Biochemist: The target is a DUF7674 domain-containing protein from the Bacteroidota/Chlorobiota group, possibly just one domain of it.

Target sequence: MPNRHPFVLALRDLFPEVKAAVDSYEIAGLLHCEVGEFARLSVEAFNAGDLDRVRRYFEFASGAFEGADAGLRNALHVSYAEAFAWGTPHEQTARALMPERLALAFDGMLAWPHPHPTDGAV

Starting minibinder, 93 residues: MGLSREERRRREQERRDRHIIIRDLREEIAELERRNPEVAAEAKRIIAENGTRPEAVAAASRRKNGLVQRLAKLYLKLVFTPRATEAADAAAA

Computed backbone of the complex, before any changes:
Amino acid sequence: MPNRHPFVLALRDLFPEVKAAVDSYEIAGLLHCEVGEFARLSVEAFNAGDLDRVRRYFEFASGAFEGADAGLRNALHVSYAEAFAWGTPHEQTARALMPERLALAFDGMLAWPHPHPTDGAV
Amino acid sequence: MGLSREERRRREQERRDRHIIIRDLREEIAELERRNPEVAAEAKRIIAENGTRPEAVAAASRRKNGLVQRLAKLYLKLVFTPRATEAADAAAA
């Protein structure tokens, strides 16, 4: 997926339950927020044991890296893959379900450092 | 023993990507704050009232307002563990 627009269109088309979350007027157009909602729903499906849904979500997310610009690639790393590094009690179980490219992003998030905010208030 | 030319280029690209990520997150946060200043105040309170990352994540996750939860989690991506990041970047240089 080259950038936000085709990514969000495909996401909404493939997953009606995700469409409702990303169509919120409060986050619409904000890629990290939209990817973050997809990640939230993916974590919820994983925690619920809905592994068929998790597999579908992970295949879409992993495939989306193909041809992605920096903005989309970065959002898939820090707003999607990272959610499984911090948001589940069974990180290695979730990783085992990931296709190769998504698993690579997950491994990168476990090791990825963040710079200090300058004043701590964003 | 030393880093290969390819590994140095990879680390430089990773540093540039981190700066882009921080800029993009700050821009989205600023837009969310503009759209919903009351939500932003609540999300900032969650961060200020919790002394560790696990506590702040748990507090944000308990919020019924999904936008408060989302914005608090964006702040958390920028606030915790910044000194380890600086040390890792310095060691890589």

Where does the binder sit?

Structural biologist: Its helix 1 runs from the target loop at E26 to L30, past the helix beginning at L31, to R73, N74 and V78. Its helix 4 meets target C33, E37 and E82. All these structures and outcomes are computed, not measured. Each round starts from the baseline, the best design so far, and only improvements carry forward.

Biochemist: Weaker or stronger: the binder with D17L+E28D, both in helix 1?

Structural biologist: Much weaker, by prediction. Binder D17 forms a salt bridge with target R73, which leucine cannot. Binder E28 hydrogen-bonds to the backbone of target L31, H32 and C33, while the shorter aspartate misses C33. The binder shifts, and either swap could be responsible.

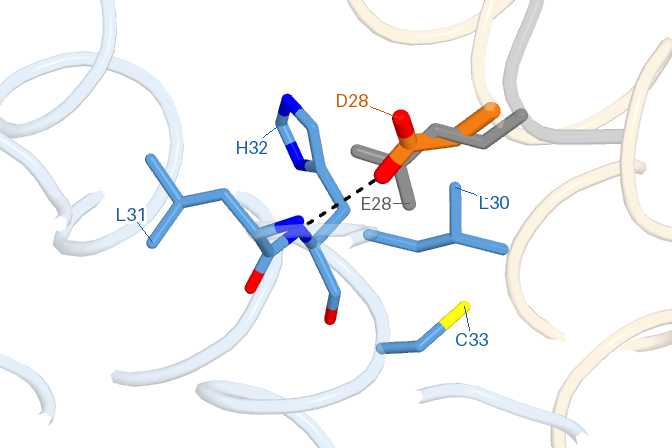
E28D beside target L30, L31, H32 and C33, with the old side chain gray, the new one orange and target residues blue. Only one of the repeated predictions is pictured each time, with dashes for its possible hydrogen bonds; the text follows the consensus of the predictions, so the two can differ.

Biochemist: Is R83G, in helix 4, favourable or unfavourable for binding?

Structural biologist: Unfavourable in the model. The arginine hydrogen-bonds to target H116; glycine makes no lasting contact, and the binder moves. Glycine may also loosen the helix.

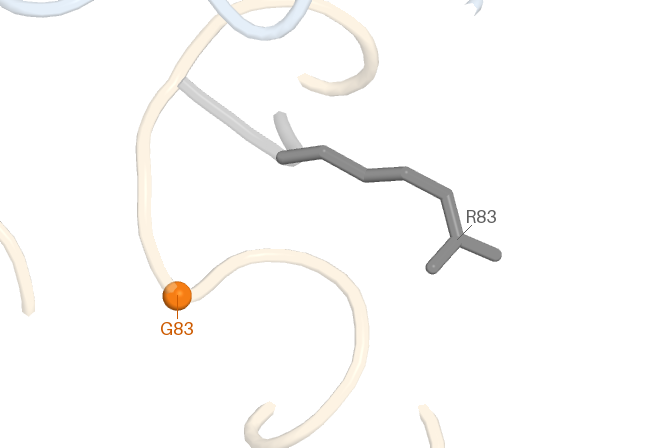
R83G, with the old binder laid onto the new pose and no target residue near enough to draw.

Biochemist: Is L78H+R83S an improvement over the baseline?

Structural biologist: No, it's a predicted step backward. In helix 4, H78 only grazes target E82, where leucine had no stable contact, and S83 loses the bond to target H116. As the binder shifts, its K77 settles against target E82, but its R35 and R70 lose backbone bonds to target E26 and G36.

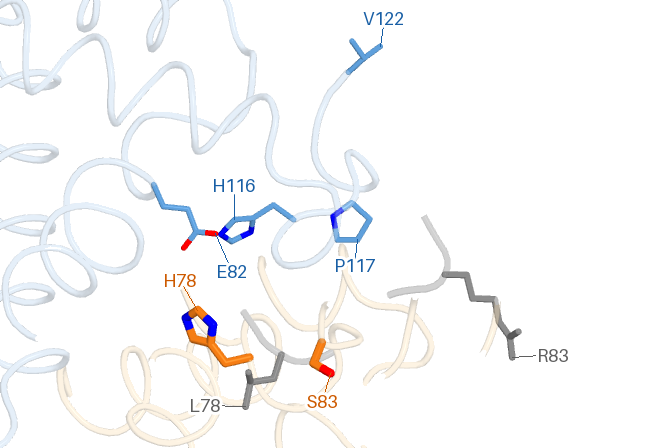
L78H+R83S with target E82, H116, P117 and V122.

Biochemist: If we swap in D17G+E28Q, does the binder hold on any differently?

Structural biologist: Yes, it is expected to lose much of its hold. G17 gives up the salt bridge to target R73. Q28 keeps the backbone bonds to target L31 and H32 but loses C33, as does binder L32. A helix's amino end generally welcomes negative charge, so neutral glutamine may suit it less, though the glycine could matter too.

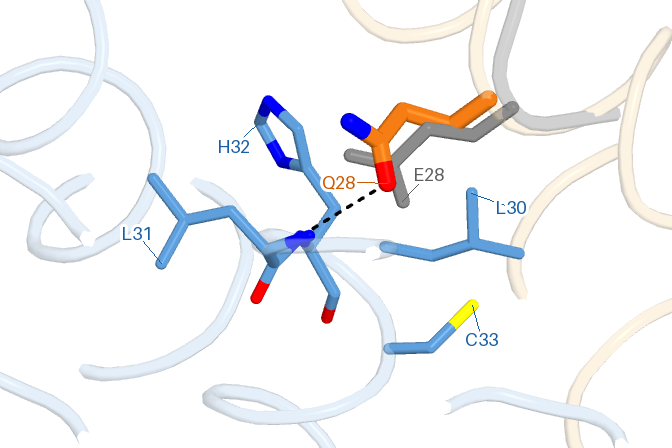
E28Q with target L30, L31, H32 and C33.

Biochemist: Weaker or stronger with R35V, at the end of helix 1?

Structural biologist: Far weaker, the prediction says. The arginine lies against target L30 and hydrogen-bonds to the backbone of E26 and A28. Valine does none of this, and binder E31, L32 and R70 lose contacts too. It is probably too short to reach the loop.

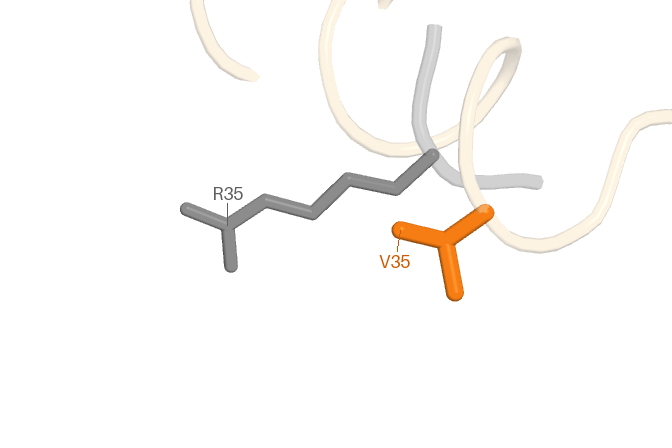
R35V, with the old binder laid onto the new pose and no target residue within drawing range.

Biochemist: And R35K: favourable or unfavourable?

Structural biologist: Favourable, as computed, so it joins the baseline. The contacts don't explain why: lysine merely brushes target Y25 in place of arginine's bonds, and binder L32 leaves target C33. Taken with valine, this suggests that length and positive charge matter more than those particular bonds.

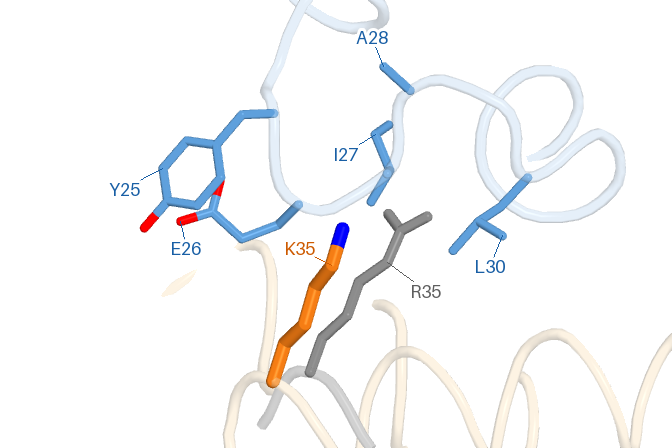
R35K with target Y25, E26, I27, A28 and L30.

Biochemist: Does E14R improve on that new baseline?

Structural biologist: No, it's predicted to be on par. Neither side chain at this helix 1 position steadily touches the target, which probably explains why reversing the charge is tolerated.

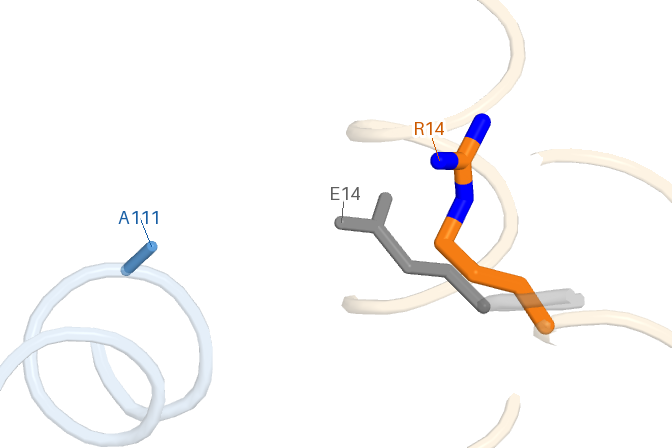
E14R with target A111.

Biochemist: Does L25Y+E28Y change the binder's hold?

Structural biologist: Yes, the modelled hold falls sharply. In the baseline, both helix 1 residues rest against target H32, and E28 makes its backbone bonds. The variant cannot be placed reliably, so its contacts are unknown. Two large rings may simply overcrowd the spot.

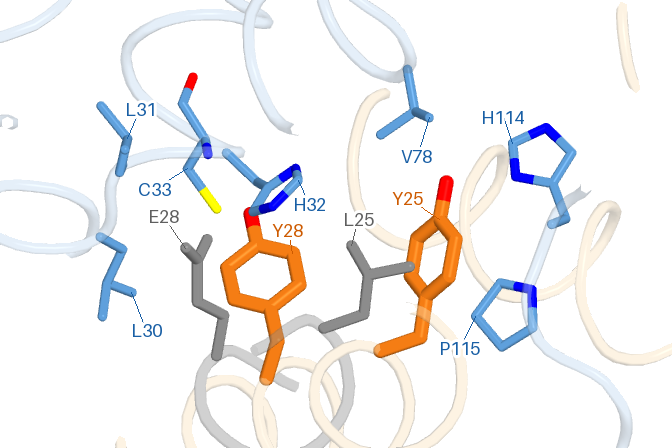
L25Y+E28Y laid onto the earlier design's pose, with target L30 to C33, V78, H114 and P115.

Biochemist: Weaker or stronger: D17N+I21T, in helix 1?

Structural biologist: Neither, by prediction. Position 17 trades its salt bridge with target R73 for a hydrogen bond from its own backbone to target N74. Binder I21 packs against N74 and V78; threonine keeps V78 and hydrogen-bonds to N74. The new bonds may offset the lost bridge.

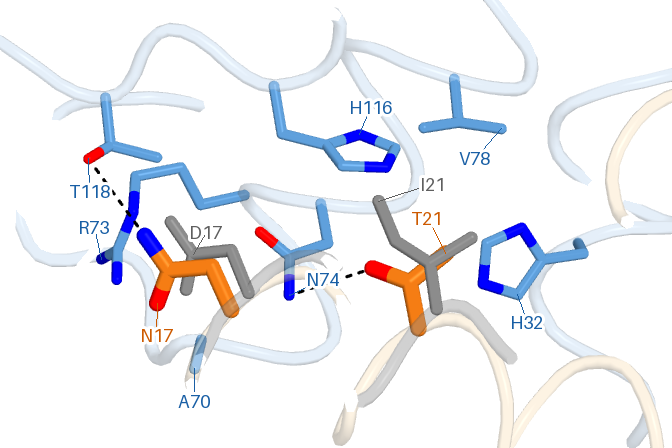
D17N+I21T with target residues including R73, N74 and V78.

Biochemist: Is V79L, in helix 4, favourable or unfavourable?

Structural biologist: Neither; it looks neutral in the model. Leucine loses valine's contact with target V122, but the binder resettles, bringing its T81 and P82 against target W112, and P82 against P113. That may be an even trade.

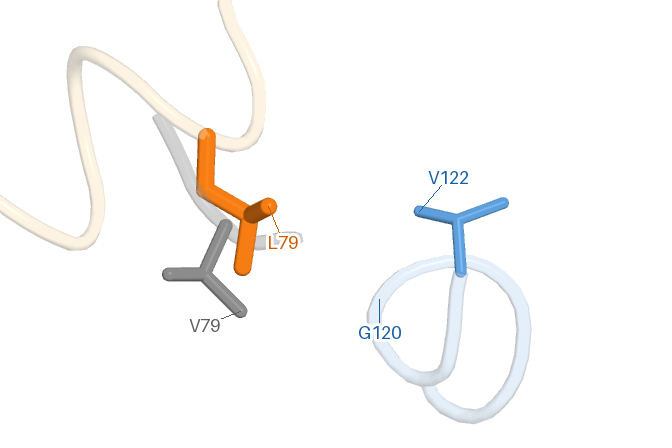
V79L with target G120 and V122.

Biochemist: Is Q13R+E86L an improvement?

Structural biologist: No, computed binding is about level. Binder Q13, in helix 1, only skims target R73, and arginine loses even that. Position 86, in helix 4, has no lasting contact before or after. The pose changes, but little seems at stake at either position.

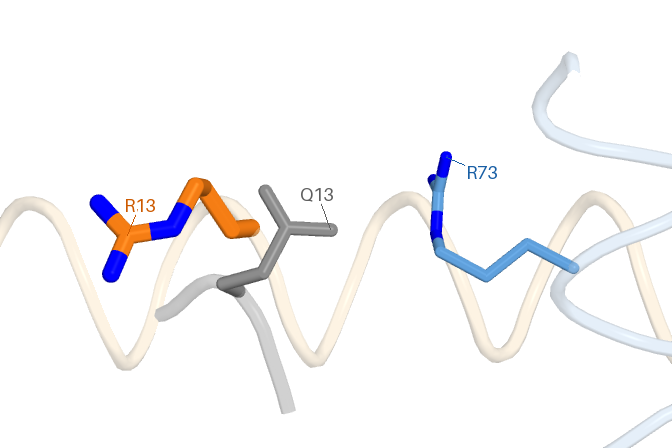
Q13R with target R73.

Biochemist: With K77Q in helix 4, does the binder hold on differently?

Structural biologist: Yes, it is predicted to hold far less well. The lysine forms a salt bridge with target E82, hydrogen-bonds to the V78 backbone and lies against S79. Glutamine just leans on V78. The binder shifts, and its I21 loses V78 despite gains elsewhere. A long, positive side chain appears important here.

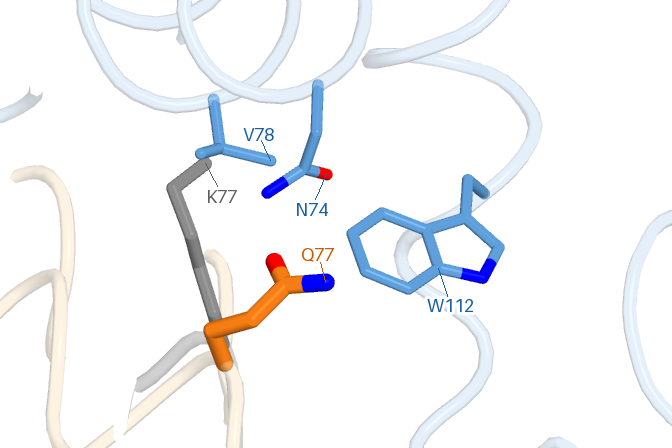
K77Q, with the old binder laid onto the new pose, beside target N74, V78 and W112.

Biochemist: Weaker or stronger: L32Q, in helix 1?

Structural biologist: Much weaker, as modelled. Leucine sits against target L30. Glutamine instead hydrogen-bonds to the target E26 backbone, while binder R70 loses its bond to target G36. A polar bond apparently doesn't repay the lost hydrophobic packing.

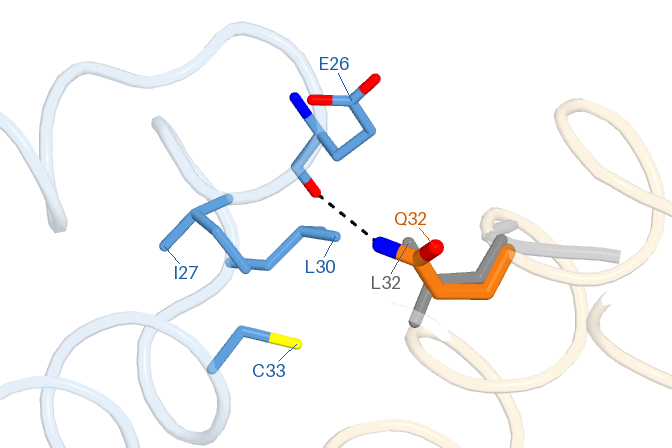
L32Q with target E26, I27, L30 and C33.

Biochemist: Would you call E28L+R70A favourable or unfavourable?

Structural biologist: Strongly unfavourable in the prediction, with no trustworthy placement of the binder. Leucine cannot make E28's side-chain hydrogen bonds. Alanine removes a helix 4 arginine that touches target C33, bonds to the G36 backbone and pairs with E37. This round cannot separate the two losses.

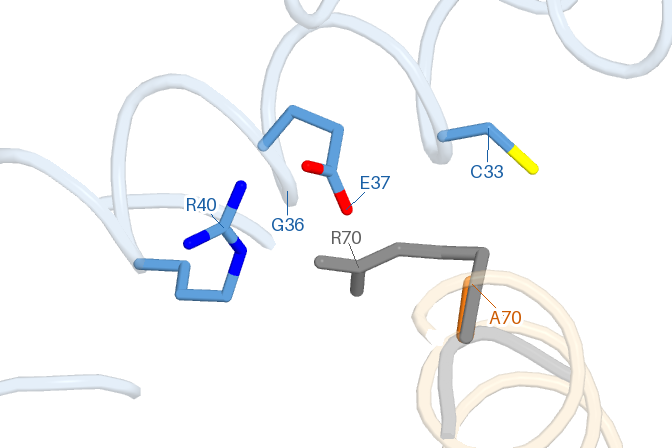
R70A laid onto the earlier design's pose, with target C33, G36, E37 and R40.

Biochemist: Is R70L alone better than the baseline?

Structural biologist: No, it's expected to be on par. Leucine keeps the contact with target C33 and drops G36 and E37, but also removes a positive charge near target R40, which may compensate. That casts suspicion on E28L in the previous round, although alanine may pack less well than leucine.

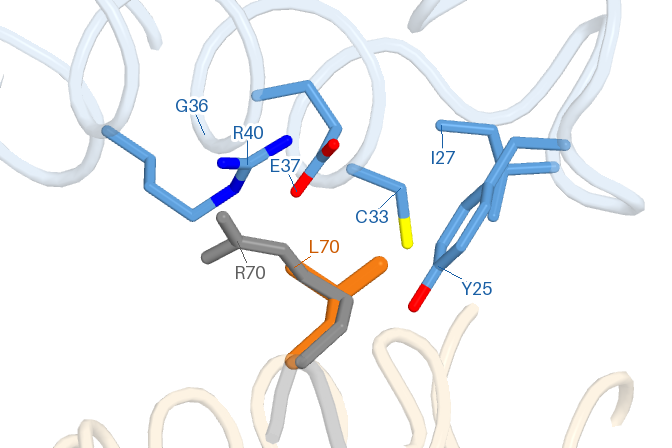
R70L with target Y25, I27, C33, G36, E37 and R40.

Biochemist: Does R53L, in a binder loop, alter the hold?

Structural biologist: Not really; the computed hold is as before. In this baseline the arginine forms a salt bridge with target E82. Leucine loses it, but binder F80 and T81 move against target H114 and W112, perhaps making up the difference.

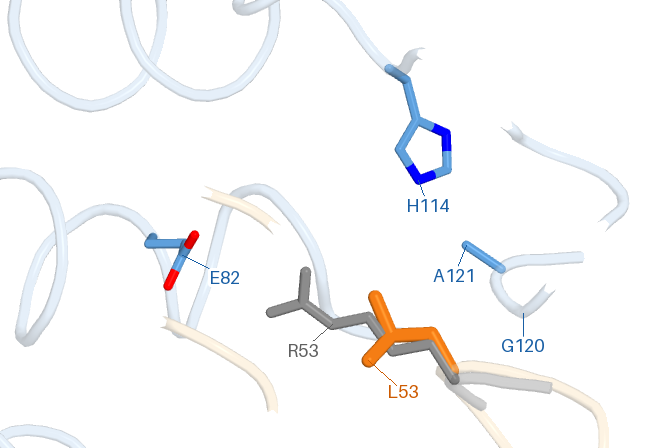
R53L with target E82, H114, G120 and A121.

Biochemist: Weaker or stronger: L32F+N36D, in helix 1 and the loop after it?

Structural biologist: Stronger, by prediction, and both join the baseline. Where leucine touched only target L30, phenylalanine spans E26, I27, L30 and C33. D36 presses against target E26, which asparagine only grazed, despite their like charges. Binder K35 gains a bond to the target Y25 backbone and contact with E26, and binder E28 packs against target L31. Neither swap can claim the gain alone.

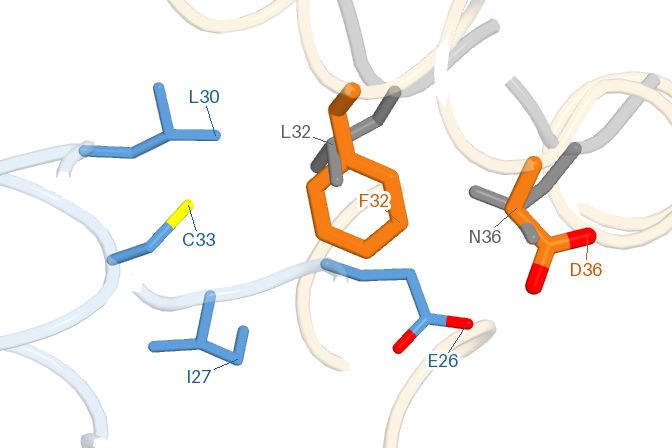
L32F+N36D with target E26, I27, L30 and C33.

Biochemist: Is D36N, keeping F32, favourable or unfavourable?

Structural biologist: Very unfavourable in the model, so D36 stays. Asparagine hardly reaches target E26. Binder F32 and K35 both lose E26, and K35 also loses its bond to the target A28 backbone. So aspartate matters alongside F32, perhaps by positioning the neighbouring lysine, which could outweigh repulsion from E26.

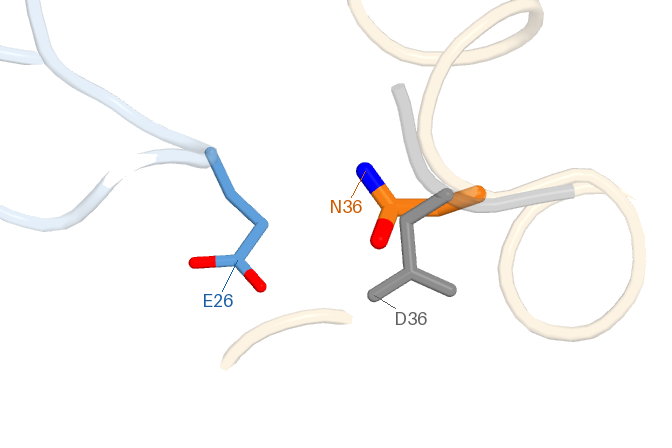
D36N with target E26.

Biochemist: Is P54F, in helix 3, an improvement?

Structural biologist: No, predicted binding takes a step backward. Proline rests on target P115, whereas phenylalanine meets P117 and the binder shifts. The larger ring may fit less well, or proline's rigidity may help shape the helix's start.

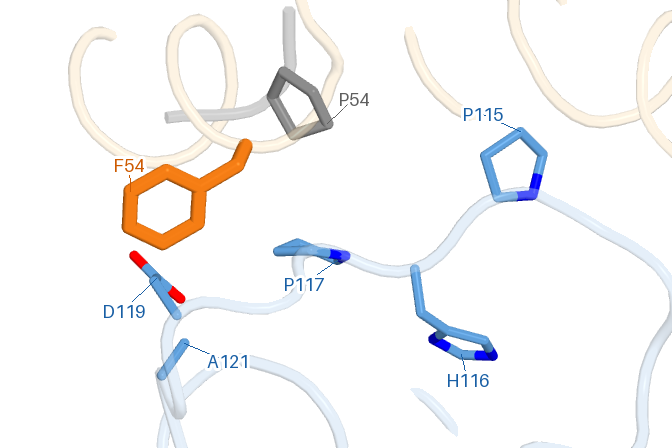
P54F with target P115, H116, P117, D119 and A121.

Biochemist: Which design comes out best overall?

Structural biologist: The one carrying L32F+R35K+N36D. It is predicted to bind far better than the start, and its interface is modelled with confidence.

Final sequence: MGLSREERRRREQERRDRHIIIRDLREEIAEFERKDPEVAAEAKRIIAENGTRPEAVAAASRRKNGLVQRLAKLYLKLVFTPRATEAADAAAA

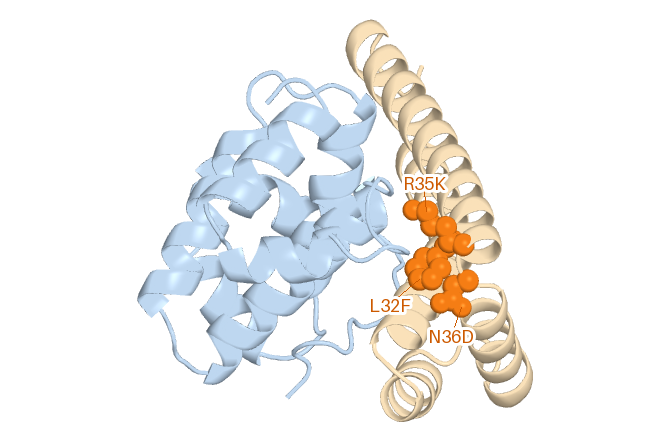
The final complex, with the target pale blue, the binder pale orange and side chains that differ from the start as orange spheres.

Biochemist: So what does this target want from a binder?

Structural biologist: The predictions favour a close fit between the end of binder helix 1 and the target stretch from Y25 to C33. That means a hydrophobic residue at 32, lysine at 35 and, with phenylalanine at 32, aspartate at 36. They also favour lysine at binder 77, facing target E82 and the V78 backbone. Glutamate at 28 looks worth keeping against the backbone of target L31 to C33: every variant replacing it fares much worse, though each carries a second swap. Keep binder P54, and probably R83, near the target's C-terminal loop.

There is more latitude at binder 13, 14, 53, 79 and 86. Leucine is tolerated at 70, as are asparagine and threonine together at 17 and 21, so not every salt bridge seems essential. The models argue against glutamine at 32 or 77, valine at 35, asparagine at 36 alongside F32, phenylalanine at 54, glycine at 83, and paired tyrosines at 25 and 28.